# Lecture Notes: Designing a Helical Binder for a Plant Aldolase Surface

The target is 4-hydroxy-4-methyl-2-oxoglutarate aldolase from land plants; the sequence used here may be only one domain of it. The binder is a small helical protein of 88 residues.

Target sequence: MSLLTCDVCDAHEEQLTSGDLQVLTPGTLQAFGQKRIFSGRVVTVKVFEDNVLVRSTLEEPGNGRILVVEGGGSLRTALVGGNVAKLAETNGWAGLVIFGCVRDVDEINECAVGVRALAPCPVKSKKNGVGEKNVVVTFLGATIRPGDFCWVDNDGILVSTSVAPSNL

Starting binder sequence: SPSWRSLRDRALRMLREVERSVRGSERSEEDREDFRLALRVAFNLAEKGRRELRAEDLDEEERREEEREFDRLLERIRRMAERLERSQ

Folding the sequences together gives this model.
Amino acid sequence: MSLLTCDVCDAHEEQLTSGDLQVLTPGTLQAFGQKRIFSGRVVTVKVFEDNVLVRSTLEEPGNGRILVVEGGGSLRTALVGGNVAKLAETNGWAGLVIFGCVRDVDEINECAVGVRALAPCPVKSKKNGVGEKNVVVTFLGATIRPGDFCWVDNDGILVSTSVAPSNL
Amino acid sequence: SPSWRSLRDRALRMLREVERSVRGSERSEEDREDFRLALRVAFNLAEKGRRELRAEDLDEEERREEEREFDRLLERIRRMAERLERSQ
Repeated sequence: MSLLTCDVCDAHEEQLTSGDLQVLTPGTLQAFGQKRIFSGRVVTVKVFEDNVLVRSTLEEPGNGRILVVEGGGSLRTALVGGNVAKLAETNGWAGLVIFGCVRDVDEINECAVGVRALAPCPVKSKKNGVGEKNVVVTFLGATIRPGDFCWVDNDGILVSTSVAPSNL
Repeated sequence: SPSWRSLRDRALRMLREVERSVRGSERSEEDREDFRLALRVAFNLAEKGRRELRAEDLDEEERREEEREFDRLLERIRRMAERLERSQ
């Protein structure tokens, strides 16, 4: 089950104040794909106008995880298209959060995954294989670490390292 | 509806969803982690609702009754969390 971001925020006021629960800058990422509510542990990639690491990461079993792509905020090329979104669906990824662009929006919207990205862009990215996987990334007011927990819905995107189950 | 009532209802809804899911299927480690987080959120919402109830201008008898409802809800959440820990 995926928790609603408003419930997470209302339940973690101290963590919002301390910064242990982070809110990505609202209103910056557009929604694509069939799932508008999703959550999971984070895998990170950092790339610039090159999608090889994005694709190769999504070829792994997703196990309900979210791939966070720090793409530099480039609006010149797309990092994820229809085939890559289908790959994410097939391999059991909960969704993608992309600081960058997507293409083939009609195809993405037919996939049972959640996708958040800056904008559509019809231009393909390069295939040079440059980038970093499983690194700390910073964008939209948040610092996101591999293994963090992420919640996405219509109200926003949350990330936390420290929000975890405890004995009640 | 008052804020404390909304918080109670949201916590209860979340708890009921976990209770239903635990009864209805096999659970992976990922599912158990998800349920634990949901119960943490439900617990914190209920505690917040209980705090806000104390700030409301209510008749003393009404306040005590609603506080008992919150206490029962919090205990029910705690018992489900304990059940999840033991089923590992």

The site poses a mixed chemical problem. One target helix presents acidic residues, Asp7, Asp10 and Glu13, with Val8 and Ala11 among them. Nearby lie nonpolar loop residues, including Met1, Leu3, Val163, Ala164 and Pro165, and two aromatic strand residues, Phe149 and Trp151. Arg41 adds a positive charge. A binder must answer the charges without burying polar groups against the oily parts.

The starting binder met the target mostly through its helix 2, with support from helices 1 and 3. Its Arg10 and Lys48 formed salt bridges with the acidic target helix, while Leu37 and Val41 supplied nonpolar contact. Every structure and every binding outcome in these notes was computed; none was measured in a laboratory.

## 1. Variant A38V

The first mutation enlarged a small side chain on binder helix 2. Ala38 had rested against target Met1.

What A38V produced, where the target was concerned, was essentially unaltered predicted binding. The best design so far remained the starting binder.

Val38 kept the contact with target Met1 and added one with Leu3. Elsewhere, binder Glu33 lost its salt bridge with target Arg41. The added nonpolar contact and the lost charge pairing may have offset each other.

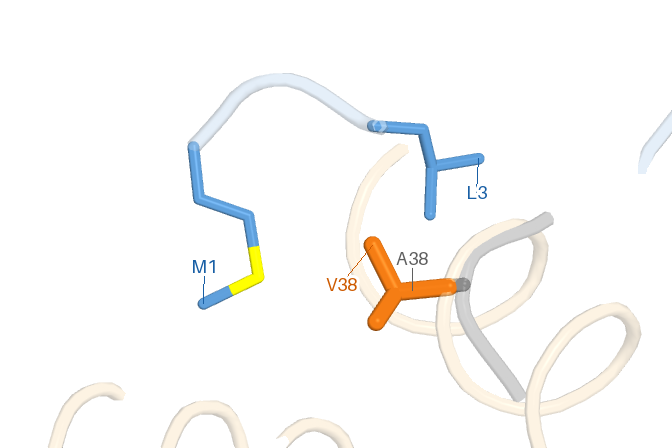
A38V, with the old side chain in gray, the new one in orange and target residues Met1 and Leu3 in blue. In every panel, a dashed line is a polar contact in that particular model; the text counts only contacts that most of the models share.

## 2. Variant D71E + I77T

Both mutations fell on binder helix 3. Asp71 had no lasting contact with the target, and Ile77 only grazed target Leu168. The first mutation kept a negative charge; the second replaced a nonpolar side chain with a smaller, polar one.

Once D71E + I77T was introduced, the modelled interaction between binder and target persisted, about as strong as before. The starting binder was retained.

Glu71 still made no lasting contact, and Thr77 still only grazed Leu168. The likely reason is simple: neither position contributed much to the interface before or after.

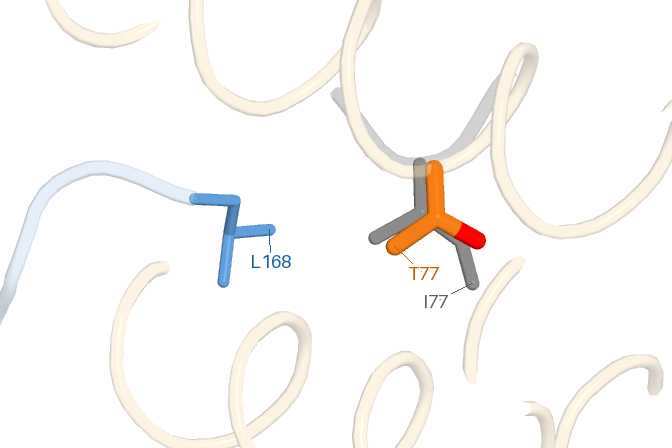
The I77T mutation, shown beside target residue Leu168.

## 3. Variant V41L

Val41 sat on binder helix 2, in nonpolar contact with target Leu3 and Ala11 and also touching Asp7. The mutation kept the side chain nonpolar but made it larger.

Introduce V41L, and what you got was a steep predicted decline in binding. The mutation was dropped, leaving the starting binder as the reference.

The model did not settle on a trustworthy placement for this variant, so no new contacts can be assigned to Leu41. One inference is that the extra bulk was poorly accommodated where valine had fitted, but without a reliable pose that remains tentative.

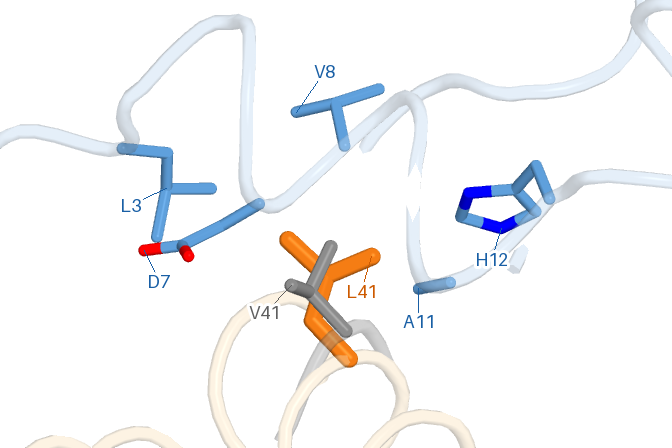
V41L, shown with target residues Leu3, Asp7, Val8, Ala11 and His12.

## 4. Variant D34M

Asp34, on binder helix 2, made only marginal contact with target Met1 and Phe149. The mutation exchanged its negative charge for a long nonpolar side chain.

In terms of predicted binding, D34M was a large improvement over the best design so far. It was carried forward, and the starting binder plus D34M became the new reference.

Met34 lay against target Phe149 and Pro165. Binder Glu33 gained contact with Ser166, and Phe35 with Met1. There were losses too: the Glu33 salt bridge with Arg41, the Val41 contact with Leu3 and the Phe43 contact with Leu168. The gain probably reflects a better match between a nonpolar side chain and its nonpolar surroundings.

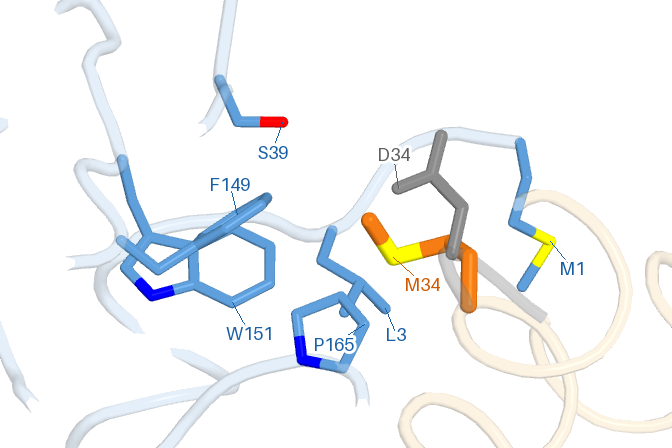
D34M, shown with target residues Met1, Leu3, Ser39, Phe149, Trp151 and Pro165.

## 5. Variant E33D + A38P

Two helix 2 positions changed together. Glu33 had been touching target Ser166 and Leu168, and Ala38 had been touching Met1. Asp33 would keep the negative charge on a shorter side chain, while Pro38 would place a proline within the helix.

Log of predicted binding: mut=E33D + A38P vs ref=the best design so far -> worse. The reference therefore still carried only D34M.

Asp33 contacted target Pro165, and its side chain hydrogen-bonded to the backbone of Ser166. Pro38 touched both Met1 and Leu3. However, Met34 lost its contacts with Phe149 and Pro165, and Phe35 lost Met1. Proline often disturbs helices, which may have contributed, but the pair does not show which mutation was responsible.

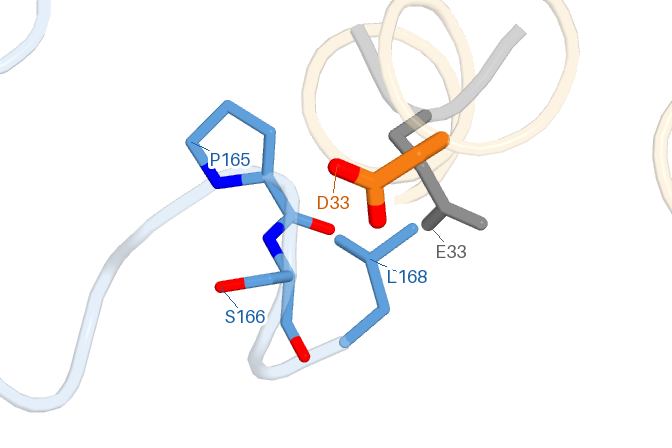
The E33D mutation, shown with target residues Pro165, Ser166 and Leu168.

## 6. Variant M34W

This variant returned to binder position 34, where Met34 contacted target Phe149 and Pro165. Tryptophan offered a much larger aromatic surface.

In simulations of the complex with the target, the M34W variant was predicted to bind less favorably than the best design so far. Met34 was kept.

Trp34 reached more of the target: Met1, Ser2, Leu3, Phe149, Trp151 and Pro165. Binder Arg13 also gained a salt bridge with Asp7. These contacts do not explain the weaker prediction. The lesson is that a longer contact list is not, by itself, evidence of a better interface.

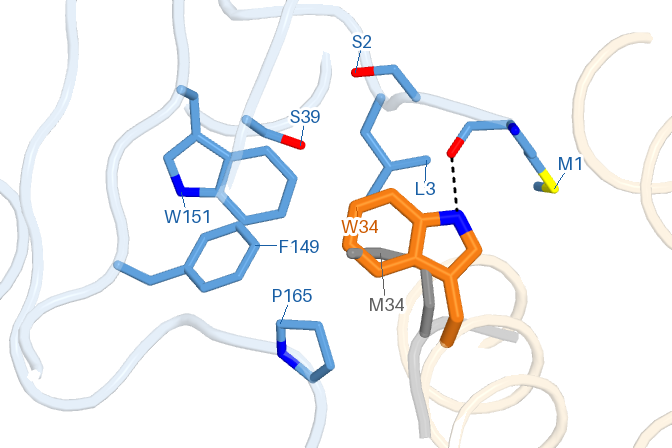
M34W, shown with target residues Met1, Ser2, Leu3, Ser39, Phe149, Trp151 and Pro165.

## 7. Variant M34I + L45I

Both mutations introduced isoleucine on binder helix 2. Met34 touched target Phe149 and Pro165; Leu45 lay against Asp7, Asp10 and Ala11.

What M34I + L45I produced, where the target was concerned, was weaker predicted binding. Neither mutation was carried forward.

Ile34 made only slight contact with Met1 and Pro165, losing Phe149. Ile45 kept all three of leucine's target contacts, and binder Val41 regained Leu3. The reduced contact at position 34 is a plausible cause, although the two mutations were not tested separately.

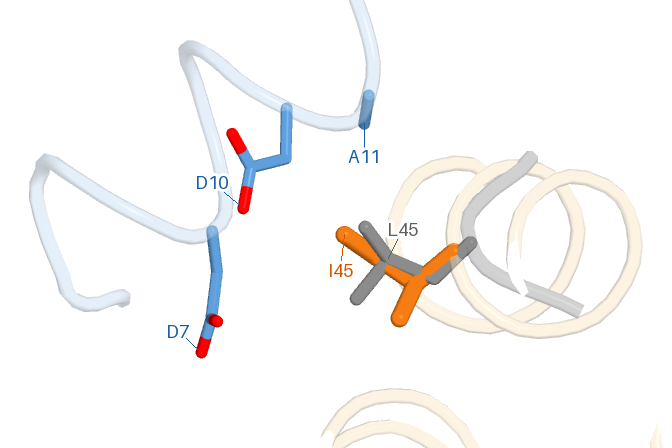
The L45I mutation, shown with target residues Asp7, Asp10 and Ala11.

## 8. Variant F35L

Phe35, on binder helix 2, contacted target Met1. Leucine would keep the position nonpolar while removing the aromatic ring.

Once F35L was introduced, the interaction between this binder and the target persisted, with predicted strength about the same. The best design so far kept Phe35.

Leu35 also contacted Met1. This suggests that the contact needs a nonpolar side chain more than it needs aromaticity.

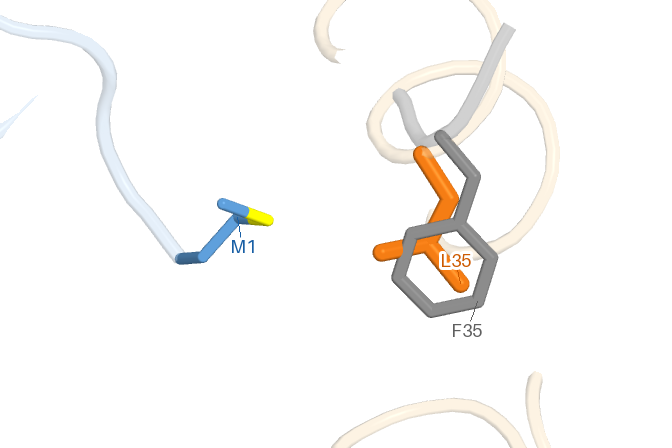
F35L, shown with target residue Met1.

## 9. Variant E30M + K48R

Glu30 and Lys48 both lay on binder helix 2. Glu30 brushed target Leu168, while Lys48 formed a salt bridge with Glu13. The variant removed a negative charge at position 30 and exchanged one positive side chain for another at position 48.

Introduce E30M + K48R, and what you got was no meaningful shift in predicted binding. The reference was unchanged.

Met30 had no lasting target contact. Arg48 kept the salt bridge with Glu13, lay against that residue, and added a side-chain hydrogen bond to the backbone of Asp10. Binder Arg10 gained a hydrogen bond to the backbone of Cys6. Preserving the positive charge at position 48 probably helped maintain binding, but the pair cannot rule out opposing effects.

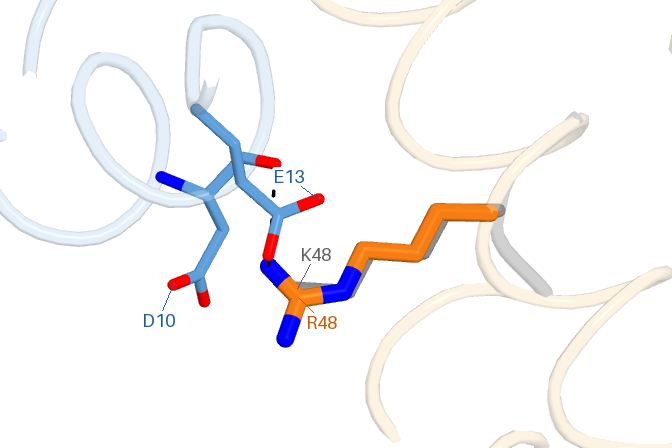
The K48R mutation, shown with target residues Asp10 and Glu13.

## 10. Variant L37F + V41T

Two central positions on binder helix 2 changed here. Leu37 touched target Leu3, Ala164 and Pro165; Val41 touched Asp7 and Ala11. One mutation introduced an aromatic ring, and the other a polar side chain similar in size to valine.

In terms of predicted binding, L37F + V41T was an improvement over the best design so far. Both mutations were carried forward alongside D34M.

Phe37 contacted Leu3, Val8, His12, Trp151, Val163 and Pro165. Thr41 kept Ala11 and formed a hydrogen bond to His12. Binder Glu33 regained its salt bridge with Arg41 but lost Ser166; Ala38 gained Leu3, Arg40 gained Pro165, and Met34 lost Pro165. Broader nonpolar contact and the new hydrogen bond may both have helped, but their shares cannot be separated.

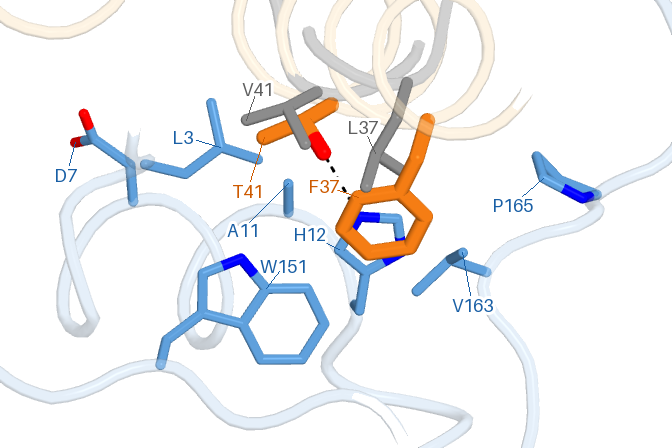
L37F + V41T, shown with target residues Leu3, Asp7, Ala11, His12, Trp151, Val163 and Pro165.

## 11. Variant R36M

Arg36, on binder helix 2, made marginal contact with target Pro165. The mutation removed its positive charge and left a flexible nonpolar side chain.

Log of predicted binding: mut=R36M vs ref=the best design so far -> about equivalent. Arg36 was retained.

Met36 made similarly marginal contact, now with Ser166. The result fits a position where neither side chain was strongly engaged with the target.

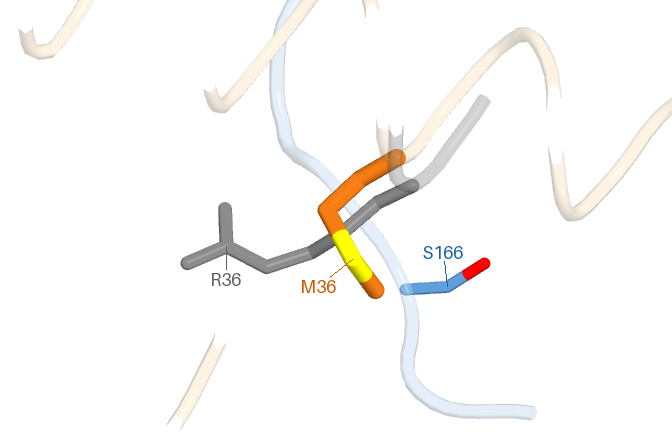
R36M, shown with target residue Ser166.

## 12. Variant A38L

Position 38 was tested again, now in the improved background. Ala38 touched target Leu3, and leucine would add more bulk than the valine tried earlier.

In simulations of the complex with the target, the A38L variant was predicted to bind far less favorably than the best design so far. Alanine stayed in place.

Leu38 made no lasting target contact. Binder Glu30 gained contact with Arg41, but Val18 lost Met1. Leucine's bulk may have been poorly accommodated here; valine had been tolerated, though in a different background.

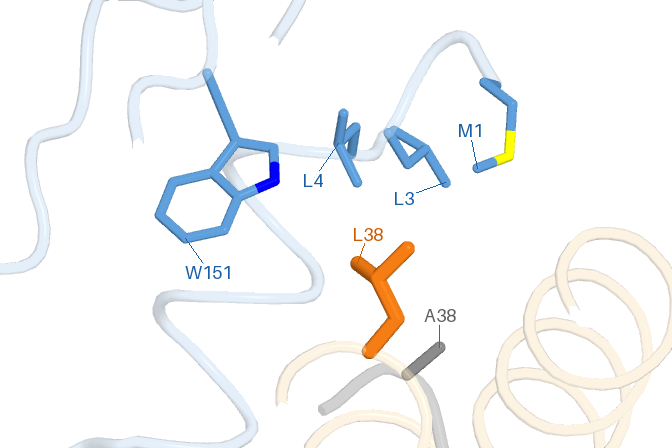
A38L, shown with target residues Met1, Leu3, Leu4 and Trp151.

## 13. Variant M34Y

In the current design, Met34 contacted target Phe149. Tyrosine would bring both an aromatic ring and a polar hydroxyl group to this position on binder helix 2.

What M34Y produced, where the target was concerned, was nearly unaltered predicted binding. The reference kept Met34.

Tyr34 contacted Met1, Leu3, Phe149 and Trp151. Its side chain hydrogen-bonded to the backbone of Leu3, and it formed another hydrogen bond to Trp151. Binder Arg40 lost Pro165. The contacts alone do not explain why so many additions brought no clear advantage.

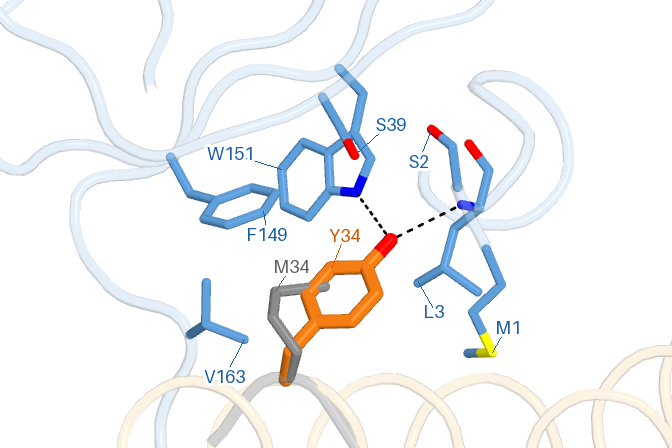
M34Y, shown with target residues Met1, Ser2, Leu3, Ser39, Phe149, Trp151 and Val163.

## 14. Variant F37H + F43V

Two phenylalanines on binder helix 2 were replaced. Phe37 touched target Leu3, Val8, His12, Trp151, Val163 and Pro165, while Phe43 touched Leu168. Histidine is more polar than phenylalanine; valine is nonpolar but smaller.

Once F37H + F43V was introduced, the predicted interaction between this binder and the target weakened sharply. Both phenylalanines were kept.

His37 contacted only Ala164 and Pro165, and Val43 had no lasting contact. Thr41 gained Leu3, but Arg40 lost both Pro165 and its hydrogen bond to the backbone of Asn167. Reduced nonpolar contact is a likely contributor, though the separate effects remain unknown.

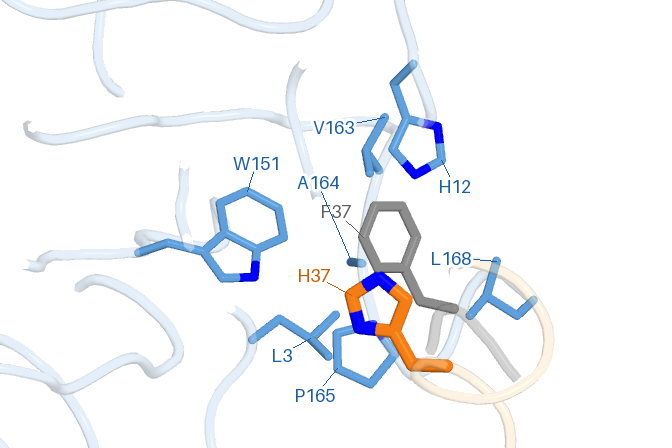
The F37H mutation, shown with target residues Leu3, His12, Trp151, Val163, Ala164, Pro165 and Leu168.

## 15. Variant E33L

Glu33, on binder helix 2, formed a salt bridge with target Arg41 and touched Ala164. The mutation gave up that charge for a nonpolar side chain.

Introduce E33L, and what you got was an improvement in predicted binding. It joined D34M, L37F and V41T in the best design so far.

Leu33 lay against Val163 and Pro165. Binder Glu30 now contacted Arg41 and formed a salt bridge with it, while Arg78 gained Leu168. Phe37 lost Val8. A plausible reading is that leucine suited the nonpolar loop while Glu30 still answered Arg41's charge.

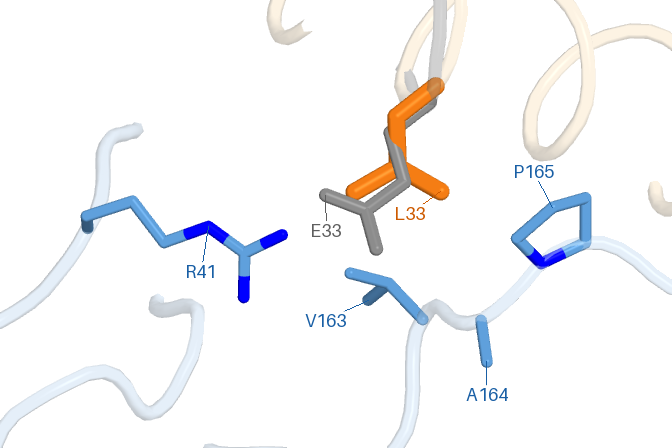
E33L, shown with target residues Arg41, Val163, Ala164 and Pro165.

## 16. Variant F37G

Phe37 now touched target Leu3, His12, Trp151 and Val163. Glycine would remove essentially the whole side chain from this position on binder helix 2.

In terms of predicted binding, F37G was a large step backward from the best design so far. Phe37 was retained.

Gly37 made only slight contact with Leu3. Binder Leu33 lost Val163, Arg40 lost its hydrogen bond to Ser166, and Arg78 lost Leu168. Losing the large nonpolar side chain probably accounts for much of the decline.

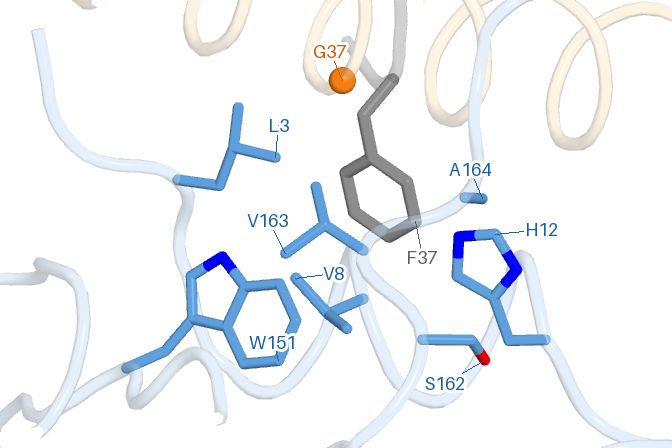
F37G, shown with target residues Leu3, Val8, His12, Trp151, Ser162, Val163 and Ala164.

## The best design and its lessons

The overall best design was the one reached with E33L, carrying E33L, D34M, L37F and V41T. Its predicted binding was far better than that of the starting binder.

Final binder sequence: SPSWRSLRDRALRMLREVERSVRGSERSEEDRLMFRFALRTAFNLAEKGRRELRAEDLDEEERREEEREFDRLLERIRRMAERLERSQ

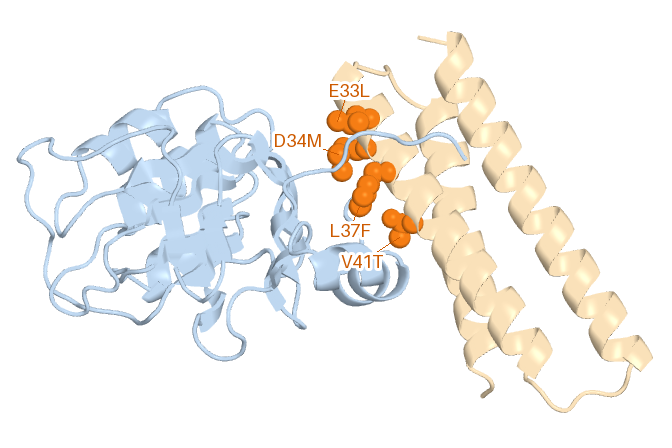
The whole final complex, with the target in pale blue, the binder in pale orange and the side chains that differ from the start as orange spheres.

The predictions favor a binder whose helix 2 places nonpolar side chains against the target's loops and aromatic strand residues. Position 37 is central: phenylalanine reached Leu3, His12, Trp151 and Val163, and removing its side chain was strongly unfavorable. Position 33 favored leucine near Val163 and Pro165, with Glu30 available to pair with Arg41. At position 34, methionine was much better than aspartate. Tyrosine was about equal to methionine, while tryptophan was worse despite its many contacts.

Size matters near Leu3 and Ala11. Position 38 should stay small: alanine served well and valine was tolerated, but leucine was strongly unfavorable. At position 41, leucine was also strongly unfavorable. Threonine is a reasonable choice there, with its hydrogen bond to His12, although its benefit was never separated from that of Phe37.

The acidic target helix calls for positive charge. Arg10 paired with Asp7 and Asp10, and Lys48 with Glu13; arginine at position 48 preserved that pairing. Nonpolar contact at position 35 can come from phenylalanine or leucine. Phe43 is sensibly kept against Leu168, though its replacement was tested only alongside a change at position 37.

The predictions therefore advise against leaving a negative charge at position 34, adding bulk at positions 38 or 41, or stripping the aromatic side chain from position 37. They also advise against judging a mutation by its number of contacts alone.